# Fitting a nanobody to a DUF397 protein

How can a binder cover greasy side chains while satisfying the polar groups beside them? This site, on a DUF397 domain-containing protein from Actinomycetes, mixes phenylalanine, valine and leucine with charged residues and exposed backbone.

Target sequence: MPETKPADLDLTHAEWRKSRRSGSGGNCVEVAAVSGFVAVRDSKNPDGPKLVFSAREWAAFTAGVKAGEFDLA

Starting nanobody: QVQLVESGGGLVQAGGSLRLSCAASGLTLARYAFAWFRRAPGKEREFVAAIFVGFDITYYADSVKGRFTISRDHAKNTVSLQMNSLRPEDTAVYYCAAFGAVIYGSGNQPEPGAYWGQGTRVTVSA

Structure prediction before any mutation:
């Protein structure tokens, strides 16, 4: 299977979506699906570091979360 | 080698409090998202709380908001779950898990991974 590494992701055209539970003060994450990965950033630091999940890890992380909490489509 | 070890479970009466800890070794907290999940007998595992440690951003399941608080201690390399106002329906085995990997650009980066603890049992009596 192709081994796209997280450091090789091109996020230039990523479609970032805020979590539905953006809190007061704007402390929320934004998520984007790119090349079979899910990237997560701090909404207040969009150019900062990204936390990257494989699709499988993202599915495990979100399995118990109510629909729409991290709305990716 | 990465290891997550939960502690702090036990038997408590409804209305009581417990604090769970997840001691991590072999990883730096700030590079991961941490979450607590729980599984009651005969039920599917459900999400409880998460912290994106490097961003210091937290999320909670609706059923625990206002009662549970997730936090981290970088000096002890632990993530904790403070559970207040406990109810019998909070009875479950609680699992700590770490997900993802923070990337800082090109170069040697850890592969994203998922790591799970063995769980700690919480029993809330009426």

All structures and binding changes here are computed, not measured. Numbering runs sequentially along each chain rather than following an antibody scheme, and every edit is to the binder.

## Histidine in place of Tyr32

Should histidine in place of Tyr32, in CDR1, count as a gain? Yes, predicted binding improves, and the edit is carried forward. Either ring only grazes target Leu51, so direct contacts do not explain it. Elsewhere, binder Gly100 gains a backbone hydrogen bond to target Glu57, while target Arg21 loses both a salt bridge and a like-charge neighbour.

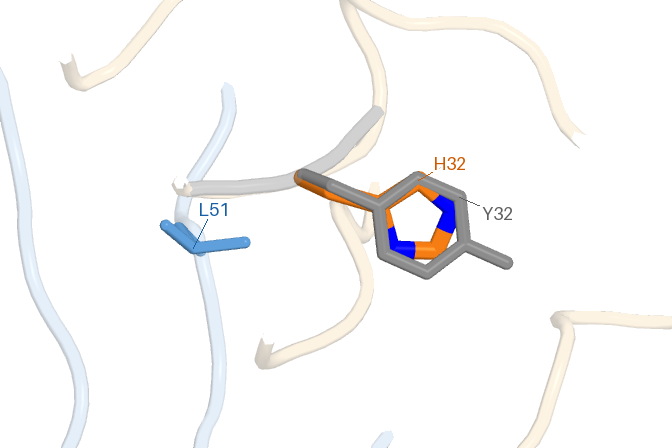
Histidine (orange) in place of Tyr32 (gray), with target Leu51 (blue). These views use one predicted model apiece and draw its polar contacts as dashes; the text follows the consensus of the predictions, so the two can differ.

## Methionine in place of Gly100

Does methionine in place of Gly100, in CDR3, tighten the hold? Seemingly not; the modelled grip loosens greatly. The bond to target Glu57 disappears, as does binder Ala101's backbone pairing with target Val52. The loop may need glycine's smallness or flexibility.

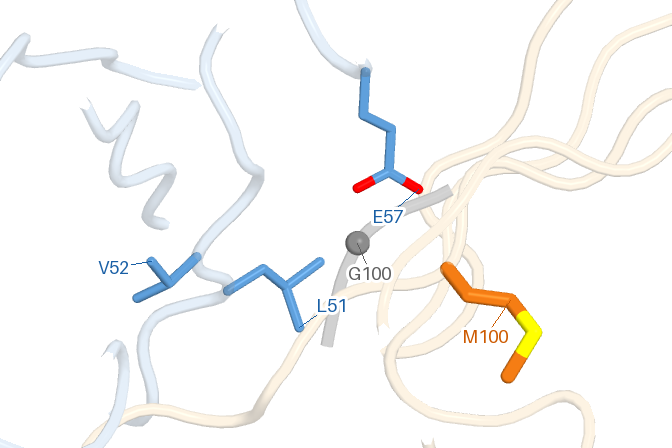
Methionine in place of Gly100, with target Leu51, Val52 and Glu57.

## Aspartate in place of Tyr59

Is it true that aspartate in place of Tyr59, in CDR2, falls short of the best design so far? True, predicted binding is far weaker. Tyrosine hydrogen-bonds to the target's Ser19 and Val29 backbone and rests against its Phe70. The mutant cannot be placed reliably; a short, charged side chain probably cannot do both jobs.

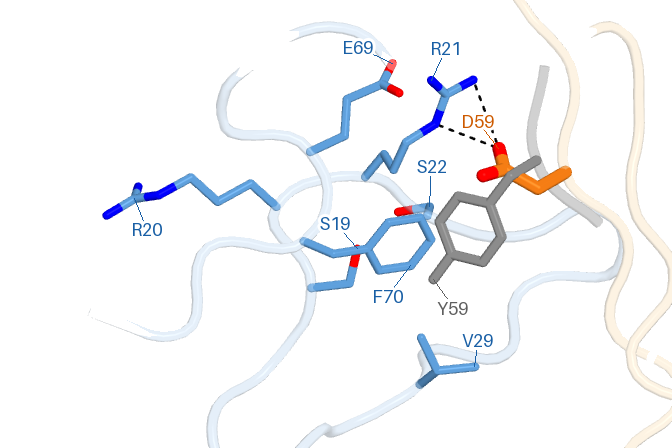
Aspartate in place of Tyr59, with target Ser19, Val29 and Phe70.

## Leucine in place of His32

Does leucine in place of His32 do anything at all? Yes, it weakens predicted binding. Like histidine, it merely brushes target Leu51, but the binder shifts and its Ala101 unpairs from target Val52. The cost appears indirect.

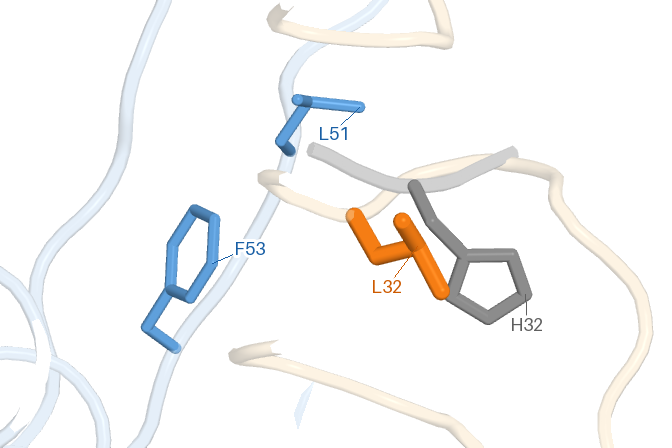
Leucine in place of His32, with target Leu51 and Phe53.

## Tyrosine in place of Phe52

Would skipping tyrosine in place of Phe52, in CDR2, mean missing a better binder? No, computed binding declines sharply. The ring keeps target Val29, Val40, Phe53 and Phe61 but loses Leu51 and Phe70. A hydroxyl probably fits poorly in such oily surroundings.

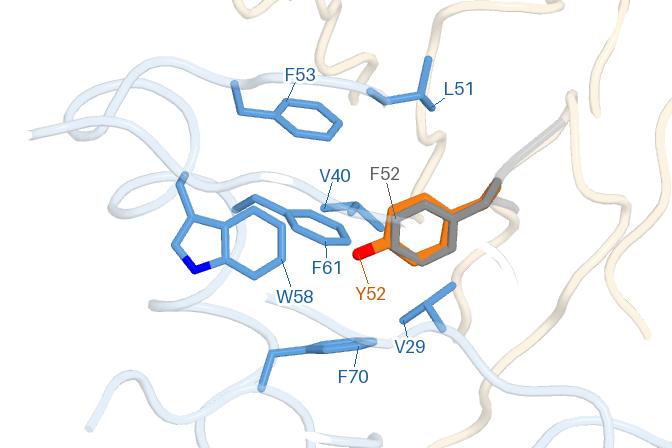
Tyrosine in place of Phe52, with target Val29, Val40, Phe61 and Phe70.

## Arginine in place of Tyr59

With arginine in place of Tyr59, is predicted binding increased, decreased or unchanged? Greatly decreased. No dependable arrangement emerges for comparing contacts. Arginine can donate hydrogen bonds, but presumably cannot reproduce the ring's fit against target Val29 and Phe70.

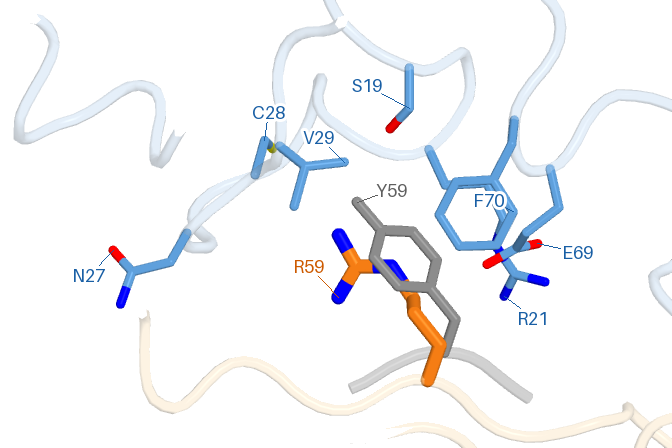
Arginine in place of Tyr59, with target Ser19, Arg21, Val29 and Phe70.

## Serine in place of Phe99

Is serine in place of Phe99, in CDR3, a gain-of-binding edit? No, the predicted loss is large. Phenylalanine covers target Phe53, Ala60 and Phe61; serine reaches only Phe53, probably leaving the target's helix poorly covered.

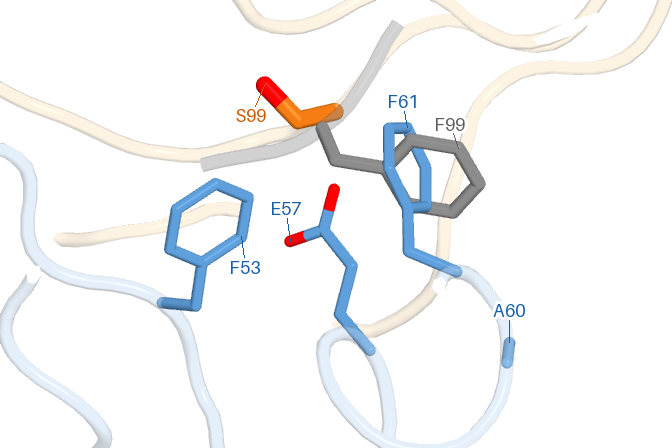
Serine in place of Phe99, with target Phe53, Ala60 and Phe61.

## Leucine in place of Tyr59

Does the mutant with leucine in place of Tyr59 hold on more tightly? Seemingly not; its predicted grip is much looser. Leucine retains only target Phe70 and loses tyrosine's hydrogen bonds, suggesting that greasiness alone is insufficient here.

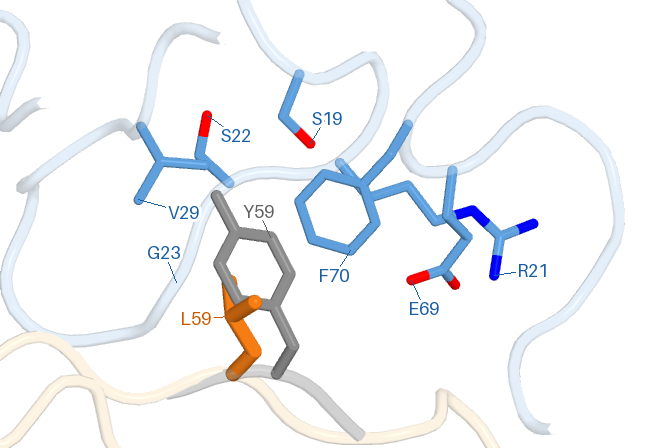
Leucine in place of Tyr59, with target Ser19, Val29 and Phe70.

## Methionine in place of Phe52, tryptophan in place of Ser106

True or false: binding suffers with methionine in place of Phe52 and tryptophan in place of Ser106? True, and severely, in the prediction. Of the ring's partners, methionine keeps only target Val40 and Phe61. In CDR3, serine skims target Ala7, while tryptophan finds no lasting partner. This mutant cannot apportion the blame.

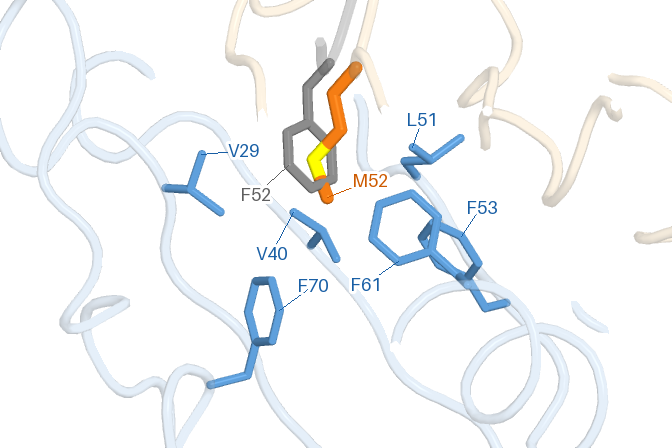
Methionine in place of Phe52, with target Val29, Val40, Phe61 and Phe70.

## Isoleucine in place of Val102

Does isoleucine in place of Val102, in CDR3, make any difference? Not really; predicted binding is similar, so valine stays. The longer side chain keeps target Leu51 and adds Pro49, a reminder that extra contact need not help.

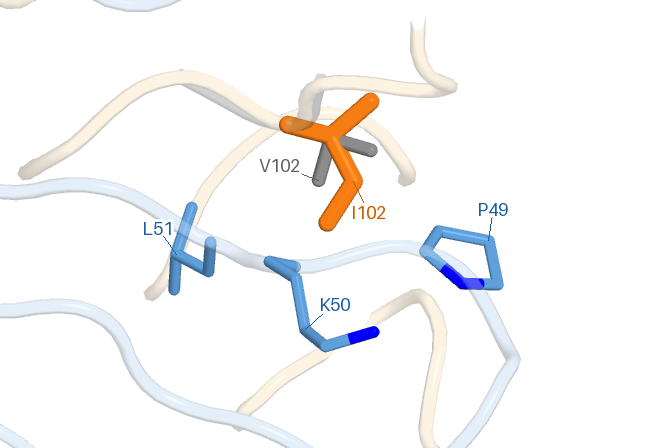
Isoleucine in place of Val102, with target Pro49, Lys50 and Leu51.

## Glutamine in place of Tyr59, lysine in place of Gly100

Would we miss a better binder by dropping the mutant with glutamine in place of Tyr59 and lysine in place of Gly100? No, predicted binding falls steeply. The old residues hydrogen-bond to target Ser19 and Glu57, respectively. The mutant's placement is too uncertain to interpret, and either edit could be responsible.

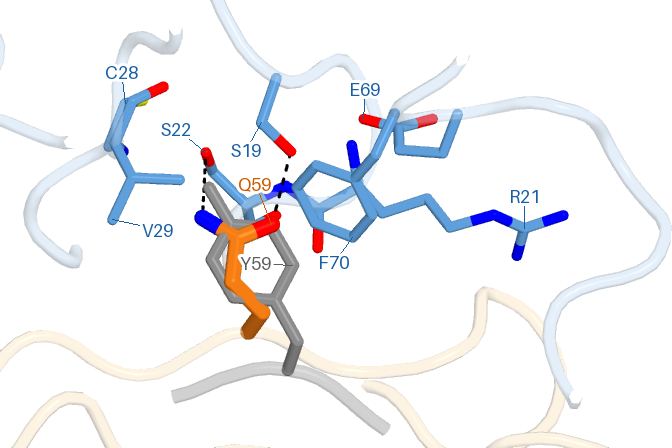
Glutamine in place of Tyr59, with target Ser19, Val29 and Phe70.

## Tyrosine in place of Ile57

Does tyrosine in place of Ile57, in CDR2, raise predicted binding, lower it or leave it alone? It lowers it. The ring keeps target Asn27 and Val29 but trades Cys28 and Asp42 for Gly23. Binder Tyr59 also loses its bond to target Ser19, perhaps through crowding.

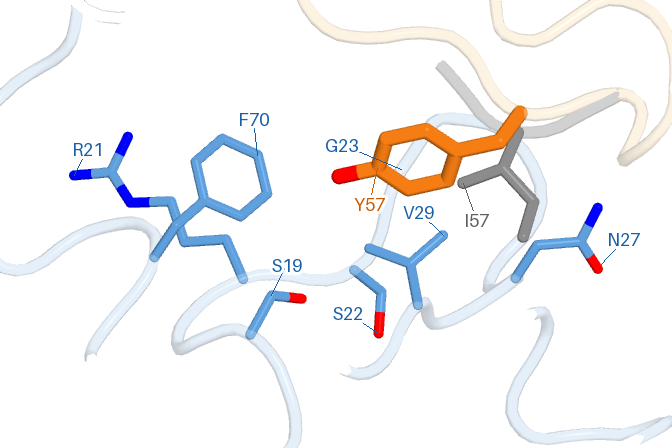
Tyrosine in place of Ile57, with target Ser19, Gly23, Asn27 and Val29.

## Isoleucine in place of Ala33

Should isoleucine in place of Ala33, in CDR1, be considered a gain? Yes, predicted binding strengthens, and it joins His32 in the best design so far. Alanine hardly reaches target Phe53 and Phe61, whereas isoleucine nestles against both. It probably fills spare hydrophobic space, although neighbouring contacts also rearrange.

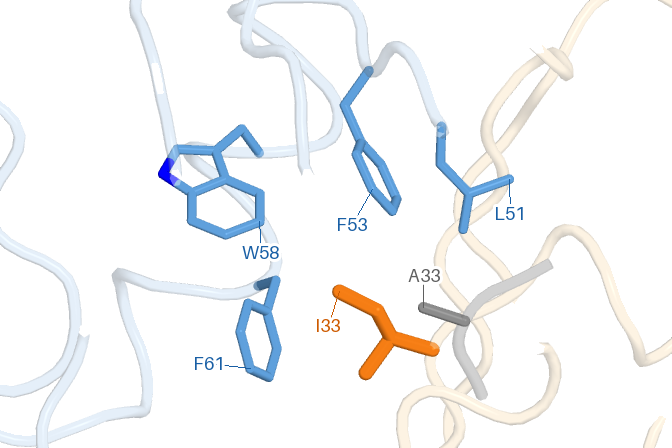
Isoleucine in place of Ala33, with target Phe53 and Phe61.

## Methionine in place of Phe52

With Ile33 in the binder, does methionine in place of Phe52 give a firmer hold? Seemingly not; the computed grip slackens greatly. Methionine keeps target Val29 and Phe70 but loses Val40 and Trp58. This time the edit stands alone, suggesting that a flexible chain cannot replace the broad ring.

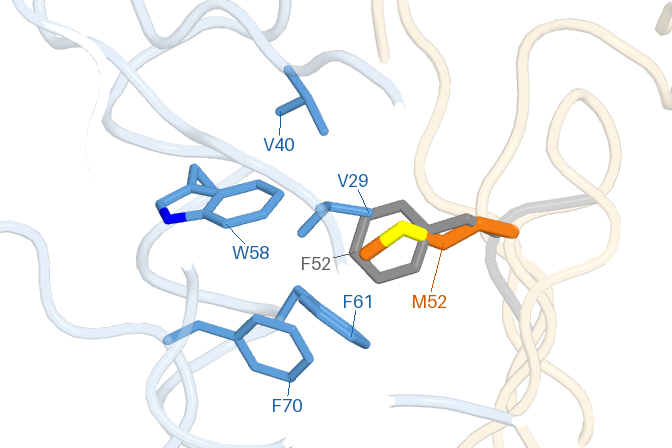
Methionine in place of Phe52, with target Val29, Val40, Trp58 and Phe70.

## Leucine in place of Gly54, tyrosine in place of Phe99

Is it true that the mutant with leucine in place of Gly54 and tyrosine in place of Phe99 trails the best design so far? False; it is predicted to bind better, and both edits stay. In CDR2, leucine reaches target Pro49 and Leu51, where glycine has no stable contact. Tyrosine preserves phenylalanine's contacts with target Ala60 and Phe61. The added packing may help, but neither edit is tested alone.

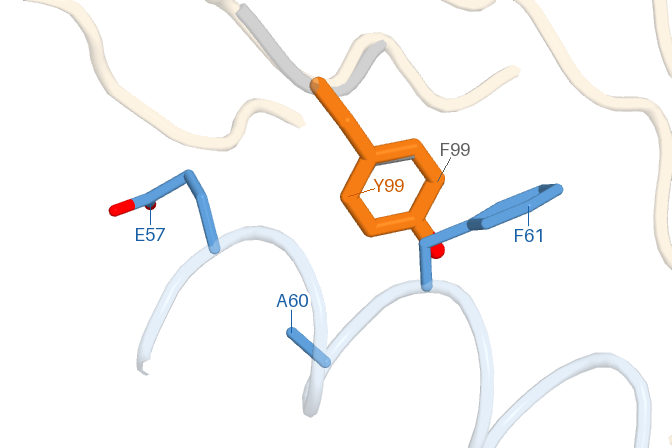
Tyrosine in place of Phe99, with target Glu57, Ala60 and Phe61.

## Leucine in place of Phe52, tryptophan in place of Phe55

Do leucine in place of Phe52 and tryptophan in place of Phe55, both in CDR2, change anything? Yes, they weaken predicted binding. Leucine keeps only target Val29. Tryptophan retains target Val40, Arg41, Asp42 and Leu51 and adds Val29. Lost packing at binder position 52 is a plausible cause, though the edits are not separated.

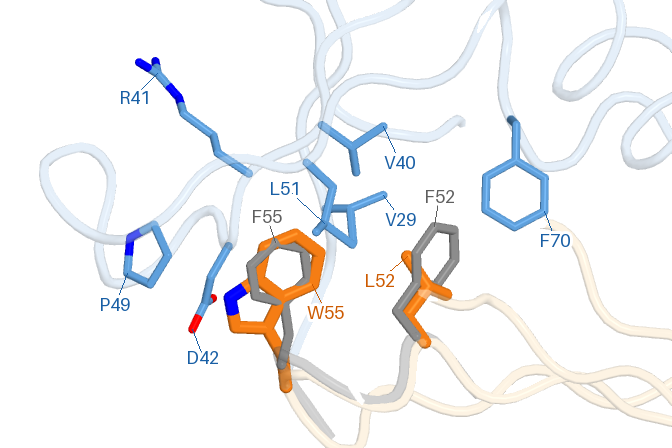
Leucine in place of Phe52 and tryptophan in place of Phe55, with target Val29, Val40, Asp42 and Leu51.

## What this target wants

The best design overall carries His32, Ile33, Leu54 and Tyr99. It is predicted to bind far better than the start, with moderate confidence in the modelled interface.

Final sequence: QVQLVESGGGLVQAGGSLRLSCAASGLTLARHIFAWFRRAPGKEREFVAAIFVLFDITYYADSVKGRFTISRDHAKNTVSLQMNSLRPEDTAVYYCAAYGAVIYGSGNQPEPGAYWGQGTRVTVSA

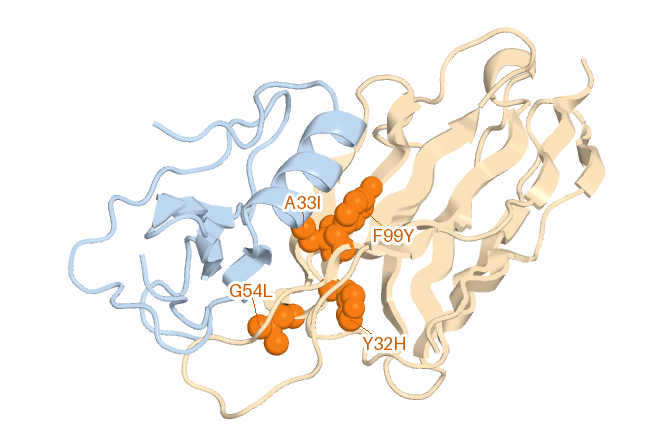
The whole final complex, with the target pale blue, the binder pale orange and side chains that differ from the start as orange spheres.

The predictions favor a closely fitted hydrophobic centre. Binder position 52 prefers phenylalanine, against target Val29, Val40, Phe61 and Phe70. Isoleucine at binder position 33 and an aromatic ring at 99 cover the area around target Phe61. Binder Leu54 is favored together with Tyr99.

Around that centre, the predictions favor a binder with tyrosine at 59 for packing and hydrogen bonding, isoleucine at 57, glycine at 100 and, for unclear reasons, histidine at 32. Position 102 accepts valine or isoleucine. They argue against charged or aliphatic replacements at 59, a hydroxyl or a missing ring at 52, serine at 99, tyrosine at 57 and long side chains at 100.